Designing a minibinder against Thermosipho GrpE

This site on Thermosipho GrpE poses a problem of mixed chemistry. Its loops and strands place aromatic rings and prolines beside charged side chains and exposed backbone, so a helical binder must cover greasy surface without stranding polar groups.

Target sequence: MEVIEVEKEMKNEIKNEEKKEERKEVAKEKKTPEKIVEEQKEKIKKLELQLKEFENYARVLKSQFENYKKDVLKEKEQIAVSTMGRILERFLPILDDFKRSFSNANDEERNTQFYKAIELIYKNLFKLLEGFGLEEVKVGNKFDPFEHEAVERVEDEEKEEYSIVEVVEDGYKFKGRILKPAKVKVSVKPRR

Starting binder, 64 residues: SSRRLRRMQAELNRLAPLLSGESPERNKLLGEMALQRLRDDPADAEAQRDFDRAMSNFRVLSGQ

Structure prediction before any mutation:
């Protein structure tokens, strides 16, 4: 086989392949107006589906974010209430110290300007704490373990069983939460 | 879920003694509620104090 003939065959093959590729390129450019419109319609449909999917995704994400915000705000409120309760608890020994000092004063001491000034300071302190939500535990006739602590039993056949005989220490609460129970003496029936 | 049902049943059991209003039954309820809270969160200091109070009340009032 002569080299010249092989080169000629290769050149012909290359030219045929080039024409084939050129026809494919021309076929792409010779789209009918109807085919161009149809391709644009299909592209618009695809974009509309993508937009709808994105809108659905964004709606779901917004809903999840709104739920998260609600949960965070609720948690912040619970933390604030818990923190205030712990702060108020740390004032309770101070309040008890004031009350103990007042109960230990004699009549001469109670008539001094100093004593009256301390009483006023205590009243103002308690009012401030009440403004934050502090309340005294109310002590009625009957012992209630939810709000009271029994520190002593008193046997008495004449009294109704589980009656409160004496308040030993005042109790305190905050928004329905017992910070410190009232310490009381409780009447019980004698045992034989 | 069965966990939710058990909690609802425990809640109903707590309500029954409250209807009686008797101090010993209410003290038992206090202890049971506190114990349940401690099972859910062993680090709950308030629940621990409530449980301790219920046990102390029982001991003092029974003469033990």
């Amino acid at each position: 086989m002569e080299v010249i003939e092989v080169e000629k065959e290769m050149k012909n093959e290359i030219k045929n392949e080039e024409k084939k590729e050129e026809r494919k390129e021309v076929a792409k450019e010779k789209k009918t107006p109807e085919k161009i419109v149809e391709e644009q319609k299909e592209k618009i449909k695809k974009l509309e589906l993508q937009l709808k999917e994105f809108e659905n995704y964004a709606r779901v994400l917004k809903s999840q974010f709104e739920n998260y915000k609600k949960d965070v705000l609720k948690e912040k409120e619970q933390i604030a209430v818990s923190t205030m309760g712990r702060i108020l608890e740390r004032f309770l020994p101070i309040l008890d110290d004031f009350k103990r000092s007042f109960s230990n004063a004699n009549d001469e001491e109670r008539n001094t300007q100093f004593y009256k000034a301390i009483e006023l300071i205590y009243k103002n302190l308690f009012k401030l704490l009440e403004g934050f939500g502090l309340e005294e535990v109310k002590v009625g006739n009957k012992f209630d373990p939810f709000e009271h602590e029994a520190v002593e039993r008193v046997e008495d056949e004449e009294k109704e069983e589980y009656s409160i005989v004496e308040v030993v220490e005042d109790g305190y609460k905050f928004k329905g939460r017992i910070l410190k129970p009232a310490k009381v003496k409780v009447s019980v029936k004698p045992r034989r | 879920s069965s966990r939710r049902l058990r909690r609802m049943q425990a809640e109903l059991n707590r309500l029954a003694p409250l209807l009686s209003g008797e101090s010993p039954e209410r003290n038992k309820l206090l202890g049971e509620m506190a114990l349940q809270r401690l099972r859910d969160d062993p680090a709950d200091a308030e629940a621990q104090r409530d449980f301790d109070r219920a046990m102390s009340n029982f001991r003092v009032l029974s003469g033990q």

All structures and binding outcomes here are computed, and none is measured. Each trial makes its replacements in the binder and is compared with the running best, initially the starting design.

1. What follows from E46Q and L61W, both in helix 3? Prediction: the variant ranks far worse. E46 forms a salt bridge with target R177, while L61 nestles among target F143, A150, Y162 and V186. The variant has no reliable placement. A lost charge or an oversized ring could be responsible, but the trial cannot separate them.

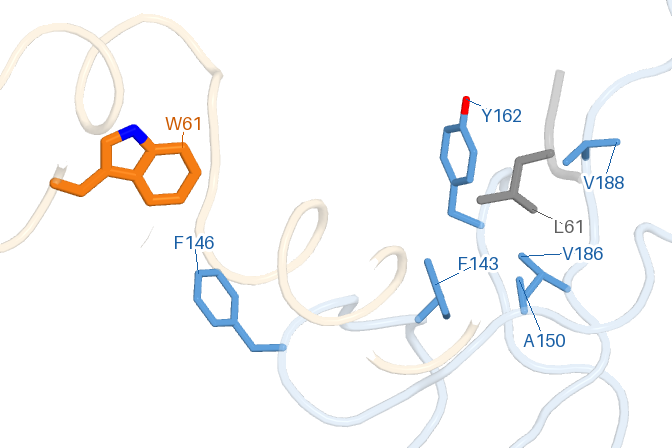
L61W overlaid on the earlier pose near target F143, A150, Y162 and V186, with the old side chain gray, the new one orange and target residues blue. Here and below, any dashes link polar atoms that lie close in one sampled model; the text goes by what most predictions agree on, which may be fewer bonds.

2. How does the binder fare with M33I in helix 2 and G63D in the terminal loop? Prediction: a large loss of affinity is expected. M33 rests against target F146, and G63 only grazes target R153. No dependable pose emerges, so whether the branched isoleucine or the added acid matters more stays open.

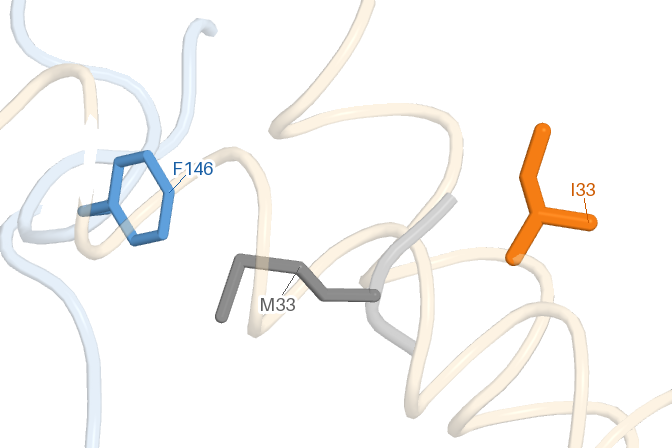
M33I overlaid on the earlier pose beside target F146.

3. What does E46K do alone? Prediction: it is predicted to be very harmful. Lysine puts a positive charge where glutamate pairs with target R177, and the binder's placement becomes uncertain. Repulsion in place of attraction is a plausible cause.

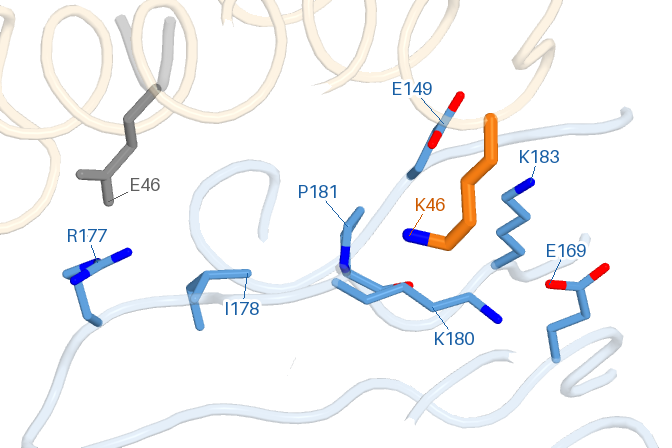
E46K overlaid on the earlier pose near target R177, I178 and K180.

4. What is the effect of D52N in helix 3? Prediction: the design ranks better and becomes the running best. Neither aspartate nor asparagine holds a lasting contact with the target. The replacement removes a negative charge while keeping the shape, but the contacts do not explain the gain.

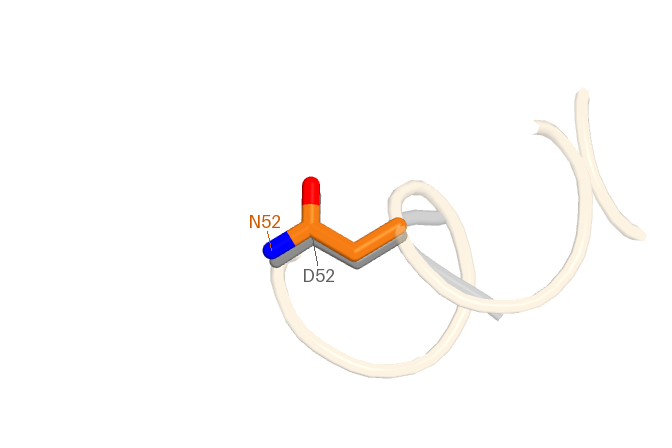
D52N, with no target residue close enough to draw.

5. With D52N carried forward, what do R3E in helix 1 and L30F in helix 2 do? Prediction: together they are expected to enhance affinity greatly, and both enter the running best. Position 3 stays clear of the target. L30 touches target P145 and F146, whereas F30 rests on F146 alone, and binder S20 gains a backbone hydrogen bond to target Y162. Ring against ring is an appealing explanation, though neither replacement is tested alone.

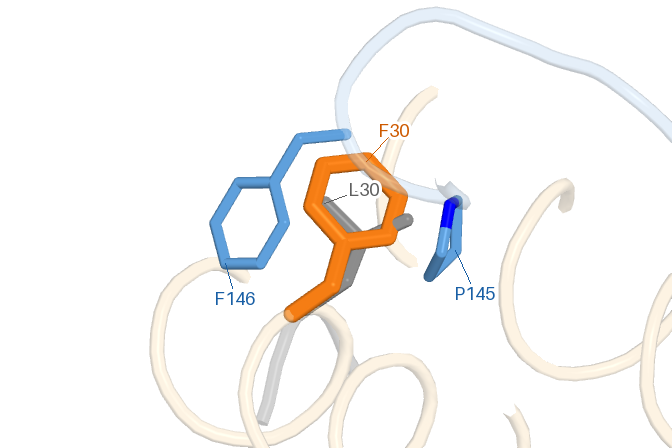
L30F beside target P145 and F146.

6. How does L18K in helix 1 compare? Prediction: it ranks worse. Leucine brushes target R191, and lysine makes no persistent contact. Binder R49 gains a salt bridge to target E89 without rescuing the design. Leucine may help hold the binder's helices together, since so slight a target contact explains little.

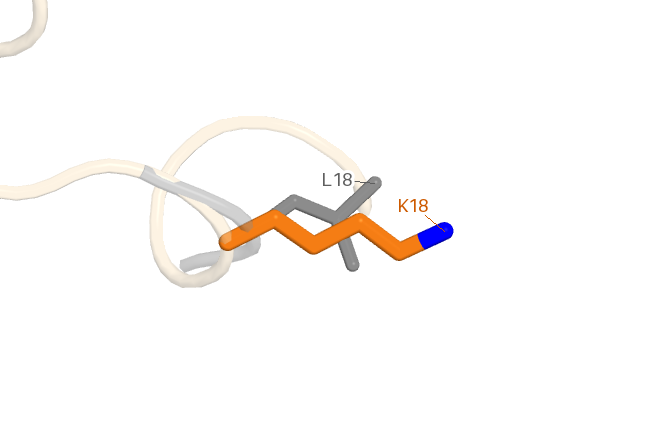
L18K, with no target residue close enough to draw.

7. What happens when L18A accompanies R53D in helix 3? Prediction: the pair is expected to reduce affinity sharply. L18 is peripheral, but R53 hydrogen-bonds to the backbone of target P145, F146 and H148 and lies against E149 and P181. The variant cannot be placed with confidence. A short acid cannot donate those bonds, which makes R53D the likelier cause, although L18A may contribute.

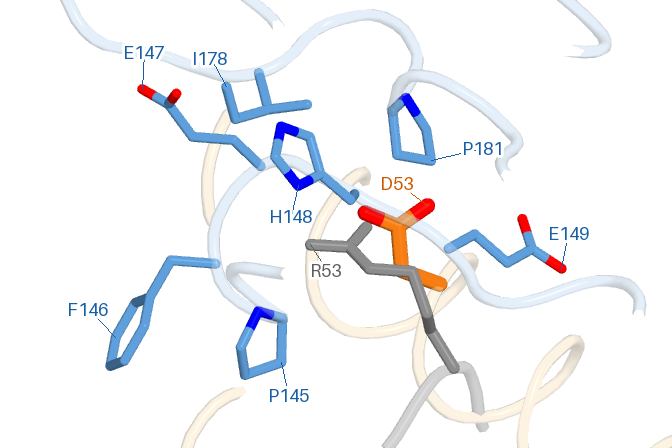
R53D overlaid on the earlier pose near target P145, F146, H148, E149 and P181.

8. What comes of S62E at the end of helix 3? Prediction: the design ranks far worse. Serine only skims target R153 and R191. Glutamate adds backbone hydrogen bonds to both and a salt bridge to R191, but binder L61 loses target A150 and binder S20 loses its bond to target Y162. The new polar contacts may pull the helix end out of a better seat.

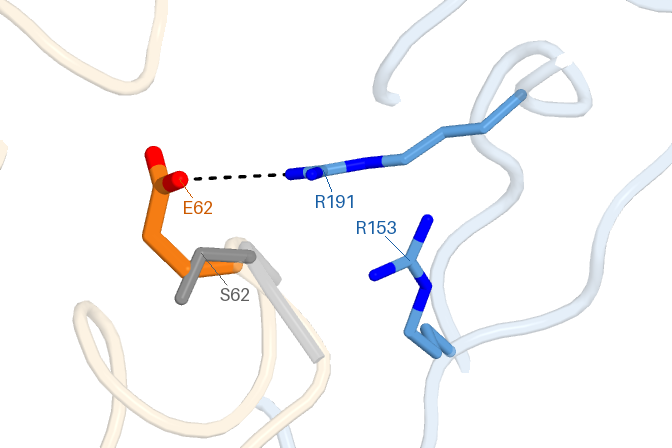
S62E beside target R153 and R191.

9. What does E22G do in helix 2? Prediction: a large drop in affinity is expected. In the running best, E22 forms a salt bridge with target K142, whereas glycine scarcely reaches target Y162. Binder F30 picks up target P145, and the bond from binder S20 to Y162 disappears. Losing the charge pair probably hurts, and glycine may also loosen the helix.

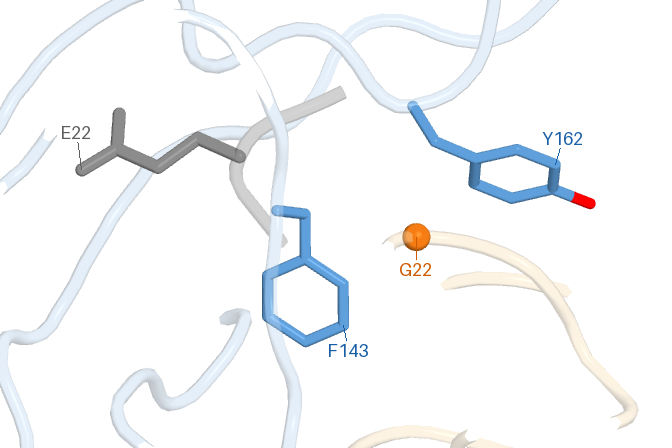
E22G near target F143 and Y162, with the old binder overlaid on the new pose.

10. Where does N27K, in helix 2, leave the design? Prediction: it ranks worse. Lysine keeps asparagine's contact with target P145 and extends to Y162. Binder S20 gains a hydrogen bond to target E161, and binder F30 meets P145. However, binder S23 and P24 both leave Y162, and S23 loses its bond to the target F143 backbone. The longer side chain seems to displace the start of the helix.

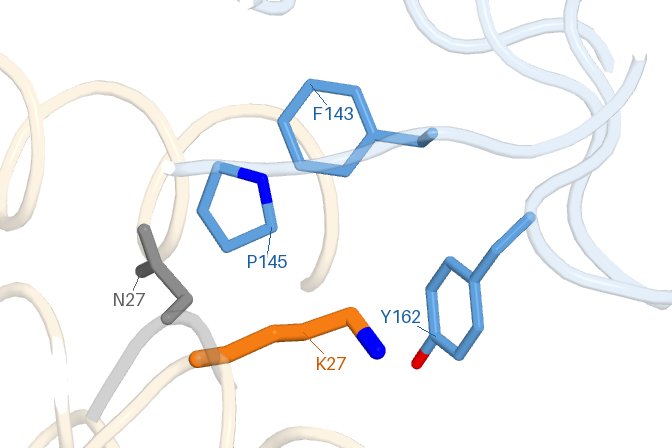
N27K near target F143, P145 and Y162.

11. What is the result of E22K? Prediction: this replacement is predicted to be very harmful. The salt bridge to target K142 vanishes, and lysine finds no stable partner. Because lysine suits helices and still fares badly, the missing acid is the simplest explanation covering both this trial and E22G.

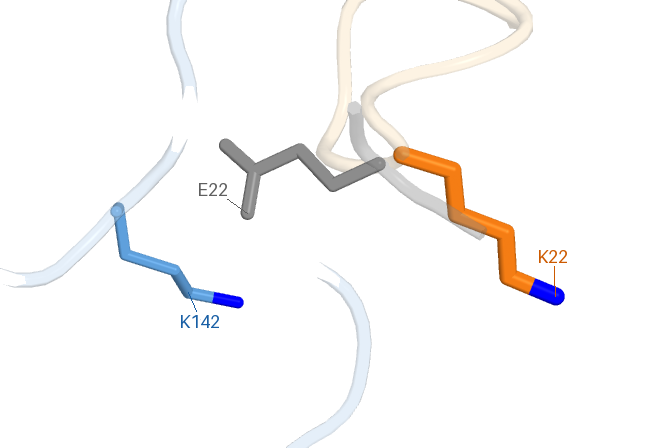
E22K near target K142.

12. How do R26I in helix 2 and E46K fare together? Prediction: they rank far worse, with no trustworthy pose. R26 pairs with target D144 and lies across P145 and F146, while E46 touches target R177. E46K alone is already predicted to be very harmful in trial 3, so this says little about isoleucine.

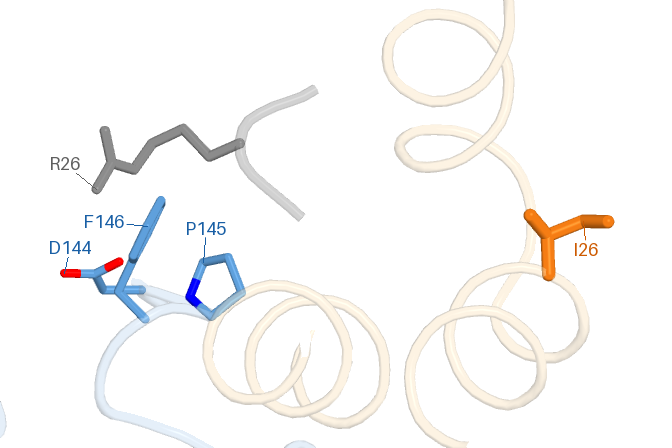
R26I overlaid on the earlier pose near target D144, P145 and F146.

13. What does F30M change? Prediction: it is expected to reduce affinity substantially. Methionine touches target P145 as well as F146, while binder S20 loses its bond to target Y162. Leucine also touches both P145 and F146, so a rigid aromatic face against F146 seems worth more than a wider aliphatic contact.

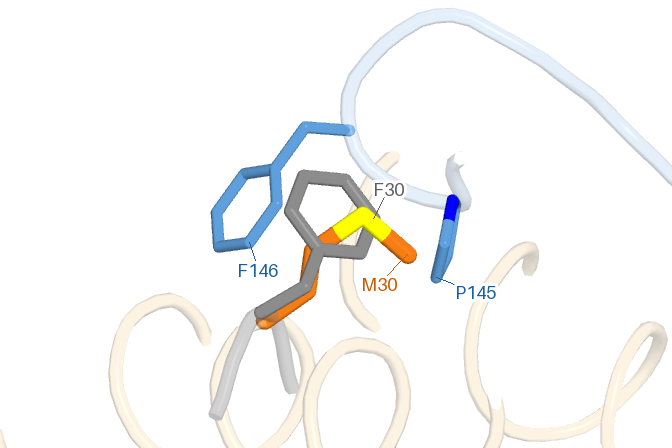
F30M beside target P145 and F146.

14. What follows from the neighbouring replacements R26K and N27L? Prediction: the pair is predicted to be harmless, and the running best stands. K26 keeps target P145 but gives up F146 and the salt bridge to D144. L27 rests on P145 as asparagine does. Binder S20 again loses its bond to target Y162, so neither that bond nor the salt bridge appears indispensable.

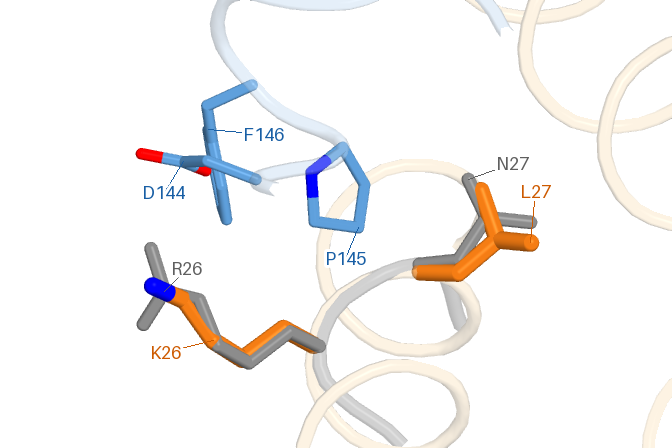
R26K and N27L near target D144, P145 and F146.

15. How does L61T compare? Prediction: it ranks far worse, and the model finds no convincing placement. Threonine is shorter and more polar than leucine, and probably cannot fill the hollow formed by target F143, A150, Y162 and V186. With the tryptophan variant, this suggests a need for a medium-sized hydrophobe, though only threonine is tested alone.

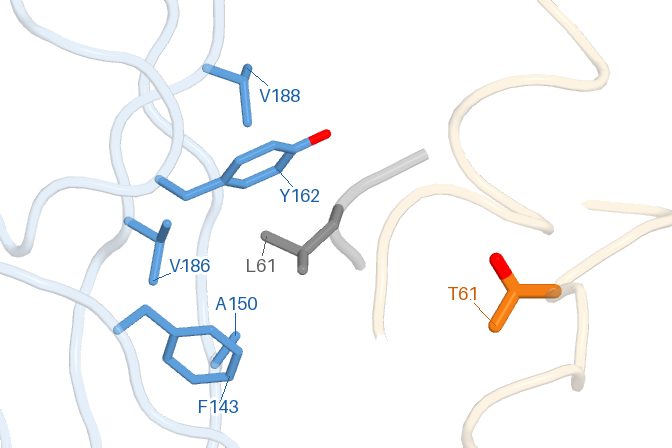
L61T overlaid on the earlier pose among target F143, A150, Y162 and V186.

16. What do R26L and F30R do together? Prediction: a steep fall in affinity is expected. L26 holds none of arginine's contacts, while R30 still lies on target F146. Binder S20 and S23 lose target Y162, and S23 also loses its bond to target F143. Binder E22 moves against those same rings, and binder R49 pairs with target E89. Helix 2 appears to shift, and either replacement could be the cause.

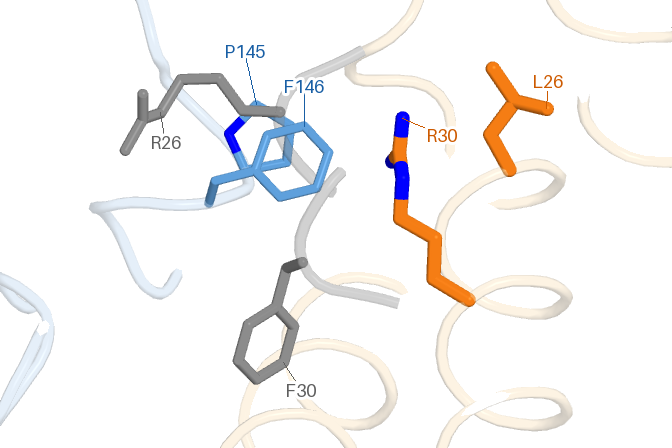
R26L and F30R near target P145 and F146, with the old binder overlaid on the new pose.

17. What is the effect of N27L with R49L in helix 3? Prediction: the variant ranks about the same and is not carried forward. L27 again keeps target P145, and L49 gives up only a glancing contact with target E89. Both positions appear to tolerate leucine.

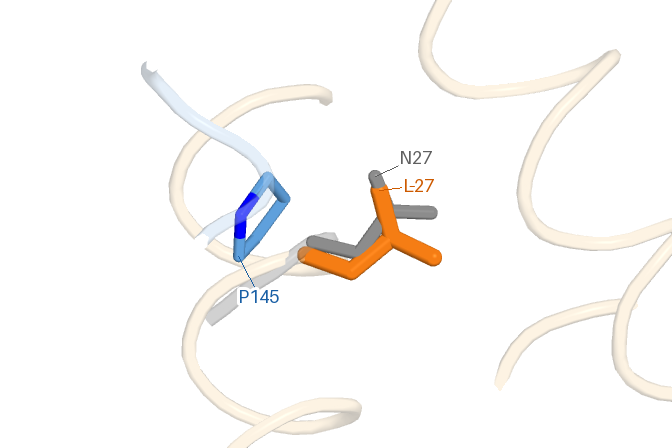
N27L beside target P145.

The overall best is the design from trial 5, carrying R3E, L30F and D52N. It ranks far better than the start, and its predicted interface is confident.

Final binder: SSERLRRMQAELNRLAPLLSGESPERNKLFGEMALQRLRDDPADAEAQRDFNRAMSNFRVLSGQ

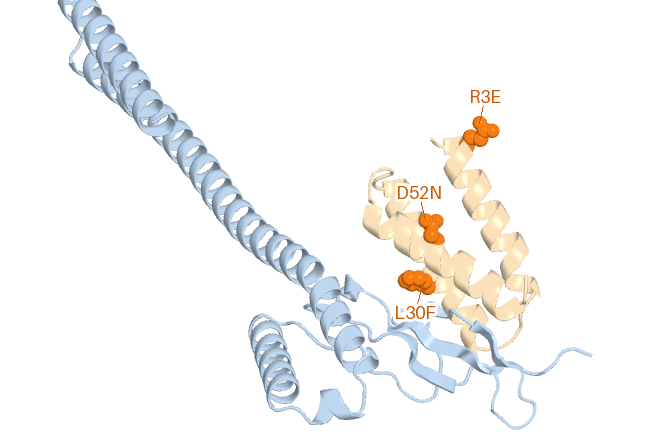
The final complex, with the target pale blue, the binder pale orange and side chains that differ from the start as orange spheres.

The predictions favor a binder that covers two hydrophobic patches. Helix 2 meets target F146 with phenylalanine at position 30, flanked by L29 and M33, while helix 3 seats L61 among target F143, A150, Y162 and V186. They also favor acids at binder positions 22 and 46, facing target K142 and R177, and probably arginine at 53 to bond with the target loop's backbone. Away from the interface, they prefer asparagine to aspartate at 52 and leucine to lysine at 18.

There is predicted latitude for leucine at binder positions 27 and 49, and for lysine at 26 alongside L27. The predictions argue against lysine at 22, 27 or 46, glycine at 22, methionine at 30, threonine at 61 and glutamate at 62, whose extra salt bridge comes with poorer packing nearby.